The binder covers a patch of β-strands and adjoining loops on translation initiation factor 5A from Pyrobaculum neutrophilum, a surface where leucine, methionine and tyrosine side chains lie among polar and charged ones.

Target sequence: MSTKYVEAGELKEGSYVVIDGEPCRVVEIEKSKTGKHGSAKARIVAVGVFDGGKRTLSLPVDAQVEVPIIEKFTAQVLSISGDIIQLMDMRDYKTIEVPMSYVEEEAKGRLAPGAEVEVWQILDRFKIVRVK

Starting design, a helical minibinder of 79 residues: SSEEAARELLTLIERFGNFVLALFHGQGPAEQAKAIMEQHRQRLRRRILKRLEPDSPEGRRAFRAFEEAFAEVVREIDQ

The two are predicted to dock like this:
Amino acid sequence: MSTKYVEAGELKEGSYVVIDGEPCRVVEIEKSKTGKHGSAKARIVAVGVFDGGKRTLSLPVDAQVEVPIIEKFTAQVLSISGDIIQLMDMRDYKTIEVPMSYVEEEAKGRLAPGAEVEVWQILDRFKIVRVK
Amino acid sequence: SSEEAARELLTLIERFGNFVLALFHGQGPAEQAKAIMEQHRQRLRRRILKRLEPDSPEGRRAFRAFEEAFAEVVREIDQ
């Protein structure tokens, strides 16, 4: 499992952050002073990469947050059987199984055996992000 | 090192064989599987050339193992 820490104030829309163990993409971030007594705070709205669930996080801009390290690679579709897509990782020829729920919606219609796809590995899970 | 590179490449060759056999058992016409196999054969050959000197002992061993593994897969496909 690969992550790193950054300050919350370094996040922006399109950044990735781990919330309650789930990798999420930031869709909204607001930074503001907390009244007359506080340092700047960040309010973050993010959507789970794998589950689509919306999450909110509020914390000081200098607080550390966990950011996933995303590995991107090309795979080839071996088969599609029910809701499971078998891929071959073109780097090492290992087979990977990815559930259909982990496929970007725009990519679903183009999946077929033999197709080459871009895959993201995030916290030991795999997402098919597009057909190349 | 050259020896580490050769070991990694032999592992890839073995997985390549398993991939092609799985493709033939689970997918369409043999000619499509052969075309995909040849595409990957060329990709693996290029990887060997990038990591090993072709005239080195390690390079010669890797190329021999690669060609033997490919020939074995072709024989299994023809069964």

All structures here are predicted, and each outcome comes from comparing computed interfaces rather than from measurement.

In the starting design, helix 1 of the binder sets L12, R15 and F16 against target residues D92 to K94, and F19 against target L78 and M88. In the following loop, Q27 reaches target L78 and P113. Helix 2 brings H40 to target Q76, M90 and Y93, Q39 and R43 to target E116, and R47 to target R91. Each mutant is built on and compared with the template, the best design up to that point. Substitutions always refer to the binder.

T11Q/Q27G scores about level with the starting design, which remains the template. Position 11 in helix 1 has no stable contact with either side chain. Glycine at 27 gives up a hydrogen bond to the backbone of target L78 and the contact with P113, and binder R43 loses its hold on target M90 and E116. New packing by binder F16, F19 and L23 may offset these losses.

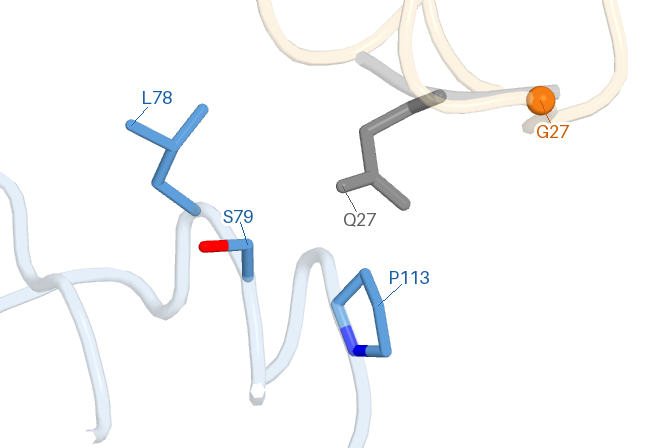
Q27G beside target L78, S79 and P113, with the old side chain in gray, the new residue in orange and target residues in blue. Throughout, dashed lines are the polar contacts of just the one model drawn; only those that persist from model to model count as bonds in the text.

F19I/H40M scores below the template. It removes both the ring that lies on target L78 and M88 and the histidine that hydrogen-bonds to target Q76 and Y93. The mutant cannot be placed reliably, so its contacts are unknown. Methionine is unlikely to reproduce those hydrogen bonds, but either substitution could be responsible.

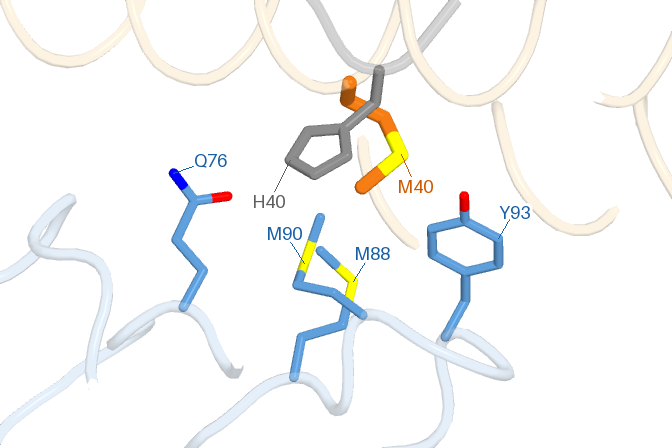
H40M with target Q76, M88, M90 and Y93.

L12Y/R43I also falls below the template. A bulky aromatic replaces the leucine resting on target D92, and isoleucine cannot form the salt bridge that arginine makes with target E116. The predicted binding mode is uncertain, leaving the cost of each change unresolved.

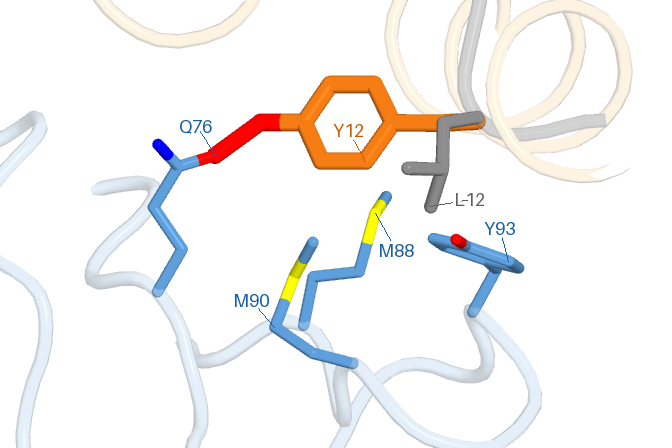
L12Y with target Q76, M88, M90 and Y93, the old binder overlaid on the new pose.

The triple mutant R15K/F19I/H40Y scores below the template. Binder R15 normally donates a hydrogen bond to the backbone of target D92 and lies along Y93 and K94, so together with F19 and H40, three contacting side chains change at once. No dependable model shows what their replacements do.

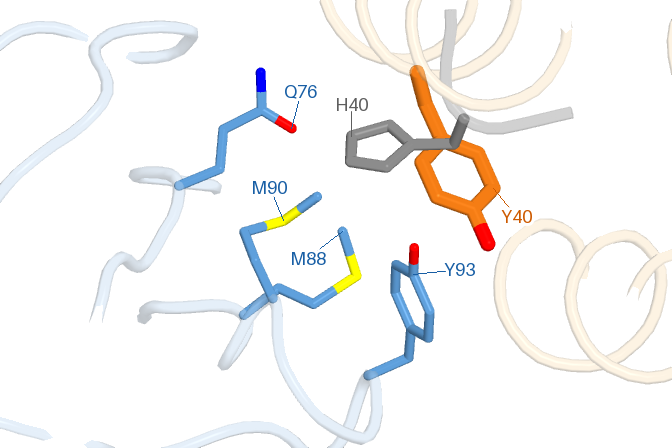
H40Y among target Q76, M88, M90 and Y93.

With R15Q/Q39S, the score is essentially unchanged, and the template is kept. Glutamine removes a positive charge close to target K94, while serine shortens the helix 2 side chain that hydrogen-bonds to target E116. Relief of repulsion might balance lost contacts, although the pose is too uncertain to confirm this.

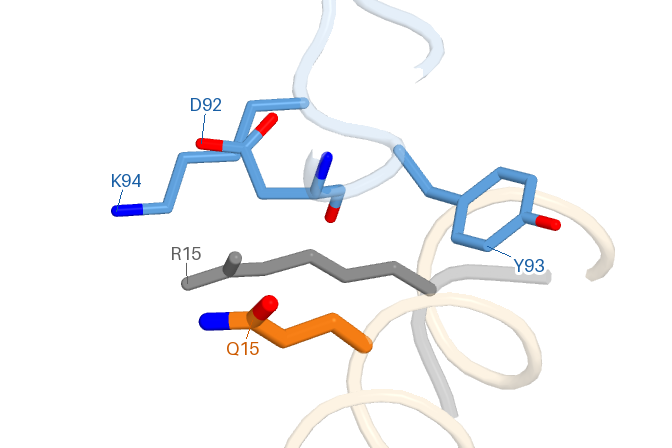
R15Q next to target D92, Y93 and K94.

R15Y/R47M scores on a par with the template and is not adopted. Both arginines hydrogen-bond to the backbone of a target loop, binder R15 at D92 and binder R47 at R91. The new side chains cannot be located with confidence, but the result suggests that neither arginine is indispensable in this background.

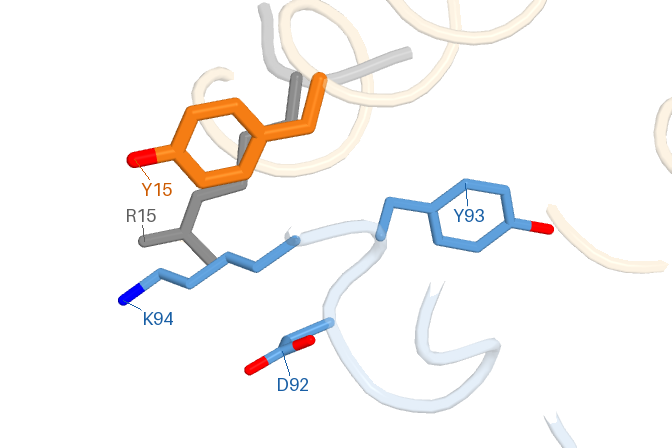
R15Y next to target D92, Y93 and K94.

L44V/R47Y, a pair in helix 2, comes in below the template. Binder L44 only grazes target Y93, and valine is shorter and less favorable in a helix. Tyrosine replaces the arginine that reaches the backbone of target R91. Either change could matter, and the poorly defined complex does not distinguish them.

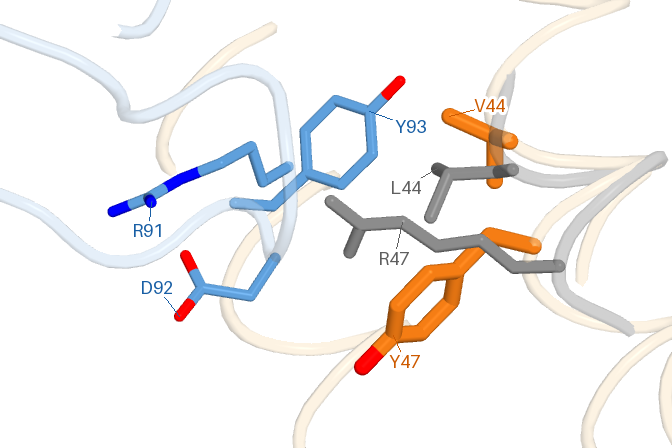
R47Y and L44V with target R91, D92 and Y93, the old binder overlaid on the new pose.

L12V/Q27T/I36H scores below the template. It shortens the side chains that meet target D92 and L78, and puts a polar ring where isoleucine lightly touches target Q76. Reduced reach is a possible cause, but there is no trustworthy pose in which to check it.

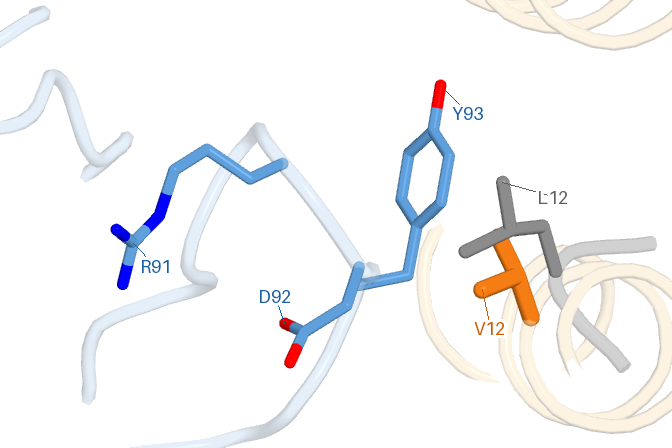
L12V near target R91, D92 and Y93.

G28M/R43H scores above the template and replaces it. Methionine brings loop position 28, previously without stable contact, just within reach of target P113 and G114. Histidine at 43 gives up the salt bridge to target E116 and only brushes M90 and Y93. Elsewhere, binder F19 gains packing on target Q76, while binder Q27 loses its contacts. These mixed changes do not readily explain the gain, though they suggest that the salt bridge is dispensable.

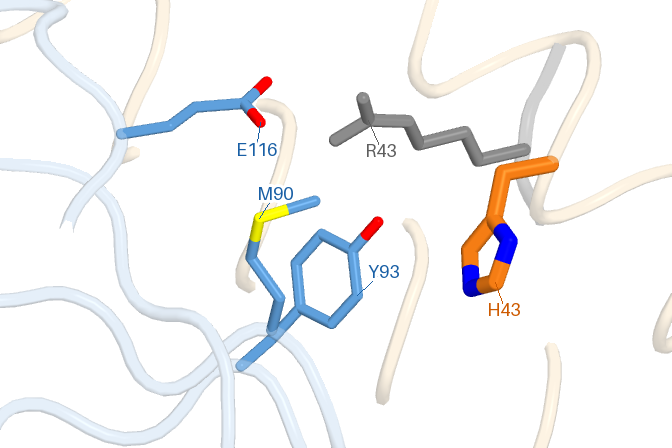
R43H with target M90, Y93 and E116.

Added to that background, L12M/F16A/R47M scores far above the template, and all three substitutions are carried forward. Methionine at 12 retains the packing on target D92 and Y93, and alanine at 16 still meets Y93 despite the loss of a whole ring. Methionine at 47 trades the hydrogen bond to the backbone of target R91 for light contact with M90, R91 and Y93.

Binder H43 now packs against target M90 and Y93 and hydrogen-bonds to the M90 backbone, and binder R15 no longer holds its charge close to target K94. One interpretation is that less bulk at 16 lets both helices settle around the target tyrosine, but no mutant isolates that substitution.

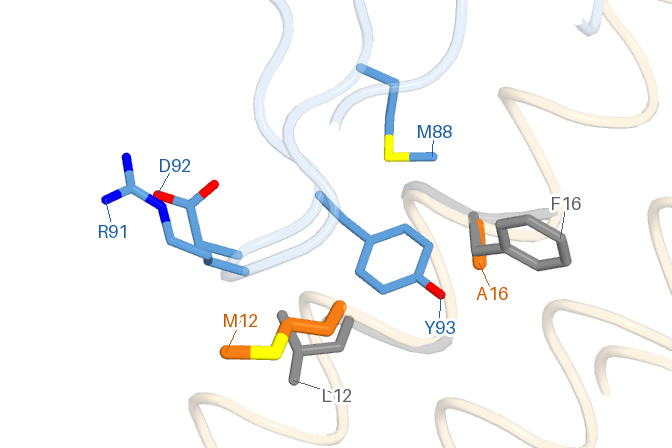
L12M and F16A with target M88, R91, D92 and Y93.

R15K/I36Q/H40Y scores far below this new template. Lysine at 15 exchanges the hydrogen bond to the backbone of target D92 for bonds to the Y93 backbone and T95. Glutamine at 36 gains a hydrogen bond to target Q76. Tyrosine at 40 also bonds to Q76, but loses the bond that histidine makes to target Y93. Meanwhile binder F19 leaves target V77 and M88, and binder L23 leaves target L78. The larger ring at 40 may disturb this nonpolar packing at a cost that the new contacts do not repay, although the other substitutions could contribute.

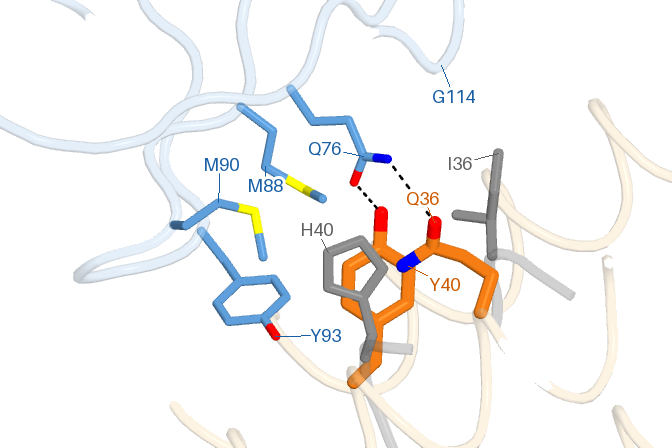
H40Y and I36Q with target Q76, M88, M90, Y93 and G114.

For F19E/L44M, the score drops far below that of the template. Phenylalanine at 19 spans target Q76, V77, L78 and M88, whereas glutamate reaches only L78 and M88, and binder L23 also loses its contact with L78. Methionine at 44 lies against target Y93 just as leucine does. The likelier cause is therefore position 19, where a charged group that prefers water replaces a ring on a largely nonpolar surface.

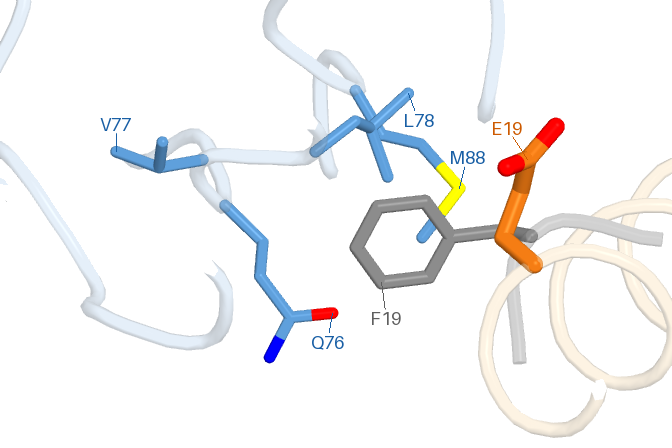
F19E against target Q76, V77, L78 and M88.

A16T/F19I/M28L likewise scores far below the template. Two β-branched residues enter helix 1, one at the alanine facing target Y93 and one at the phenylalanine covering the strands. The loop methionine that becomes leucine has only marginal contact with target P113 and G114. Poorer helix formation and loss of the flat ring are plausible causes, but the mutant has no reliable placement.

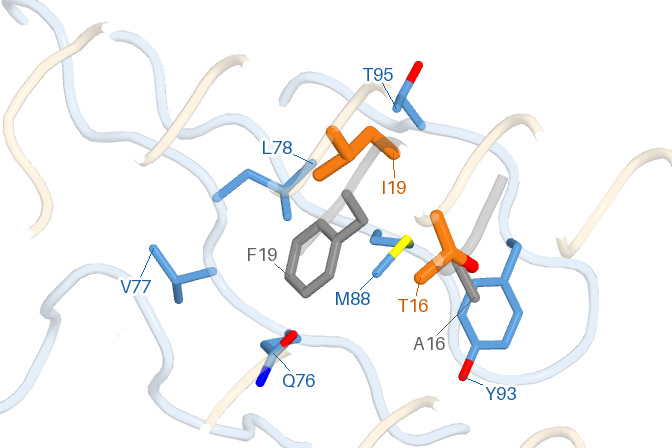
F19I and A16T with target Q76, V77, L78, M88, Y93 and T95.

A22V/L23K, further along helix 1, scores below the template. Valine loses the faint contact that alanine makes with target L78. Lysine still lies on L78 and adds a hydrogen bond to target Q86, but abandons the packing of leucine on P113 and G114. Binder F19 shifts toward target T95, and binder F24 takes over its contacts with Q76 and V77. This rearrangement suggests that a nonpolar residue at 23 helps keep the helix seated.

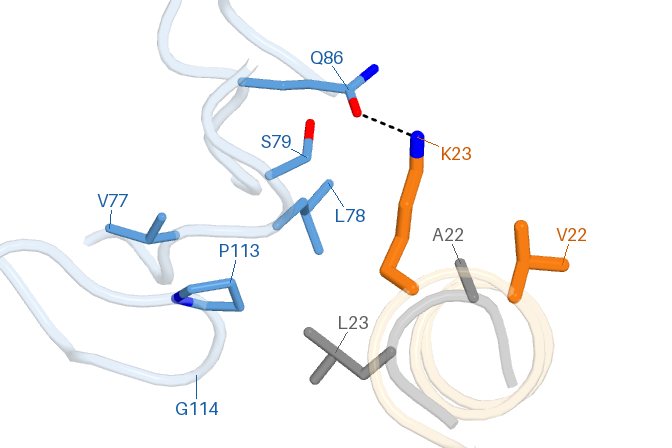
L23K and A22V with target V77, L78, S79, Q86, P113 and G114.

A30P/H43R/F63L scores about the same as the template, which is retained. Positions 30 in helix 2 and 63 in helix 3 make no lasting contact before or after. Arginine at 43 preserves the packing and backbone hydrogen bond at target M90, and hydrogen-bonds to Y93 instead of packing against it. The charge of binder R15 again approaches target K94. In this background, either histidine or arginine appears to serve at 43.

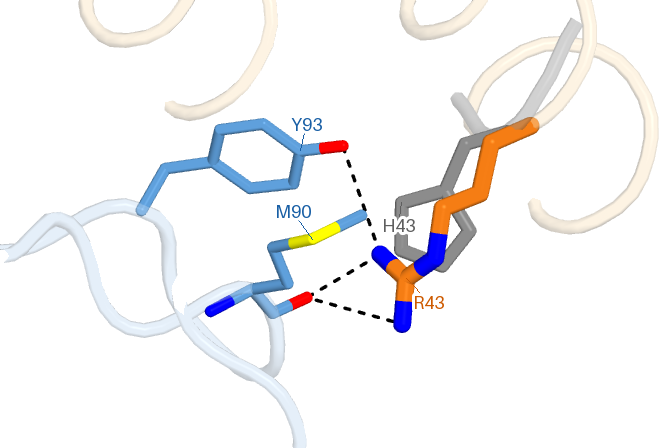
H43R beside target M90 and Y93.

Q27G/F66L scores above the template and takes its place. Neither loop position 27 nor position 66 in helix 3 has a stable target contact in either design, so contacts do not explain the improvement. An effect on loop geometry or on the binder's own packing is possible. Unlike in T11Q/Q27G, the glutamine here has no target hydrogen bond left to lose.

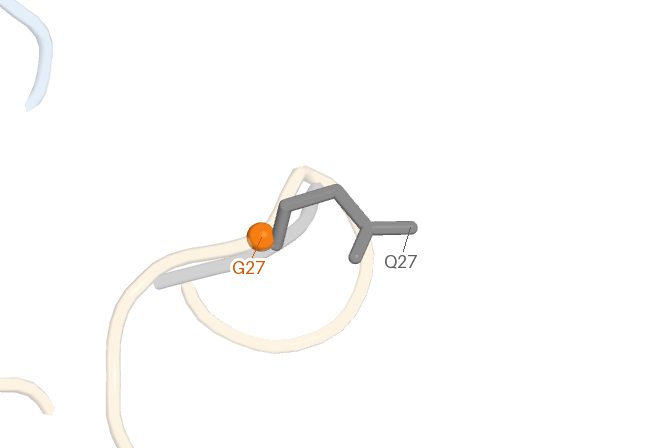
Q27G, with no target residue near enough to be drawn.

F19Q/Q39I scores below the updated template. Glutamine at 19 keeps contact with target L78 and M88 but not with Q76 and V77, the same pattern seen with glutamate. Position 39 remains at the fringe of target E116, and binder H40 gains packing on target M88. Because glutamine is neutral, the result suggests that losing the broad aromatic surface is costly even when no charge is introduced.

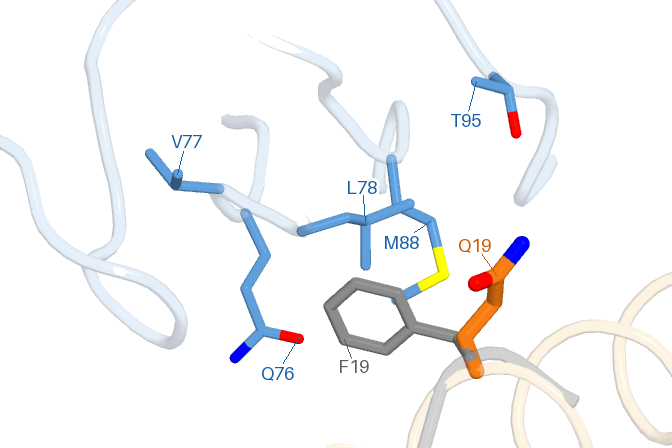
F19Q against target Q76, V77, L78, M88 and T95.

The best design overall carries L12M/F16A/Q27G/G28M/R43H/R47M/F66L. It scores far above the starting design, and its interface is predicted with confidence.

Final sequence: SSEEAARELLTMIERAGNFVLALFHGGMPAEQAKAIMEQHRQHLRRMILKRLEPDSPEGRRAFRALEEAFAEVVREIDQ

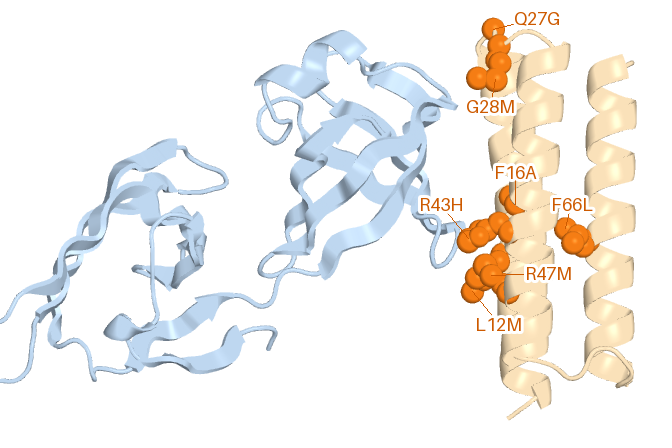
The whole final complex, with the target in pale blue, the binder in pale orange and side chains that differ from the start as orange spheres.

The predictions favor a binder that covers two adjoining features of this target. The first is the strand surface formed by target Q76, V77, L78 and M88, which is best served by phenylalanine at binder position 19, with leucine at 23 extending the nonpolar cover to target P113. The second is target Y93 and its loop, surrounded by binder M12, A16 and L44. Here the preferred combination is a small residue at 16 with flexible nonpolar side chains at 12 and 47. Histidine at 40 links the two features through hydrogen bonds to target Q76 and Y93. Histidine or arginine at 43 engages the backbone of target M90, and binder R15 that of D92, although R15 appears replaceable in the starting background.

The predictions disfavor every mutant with isoleucine, glutamate or glutamine at 19, methionine or tyrosine at 40, or lysine at 23, with the caveat that each is tested alongside other substitutions. Polar contacts to target E116 appear unnecessary, and added hydrogen bonds are not expected to strengthen binding when they come at the expense of the packing around binder F19 and L23.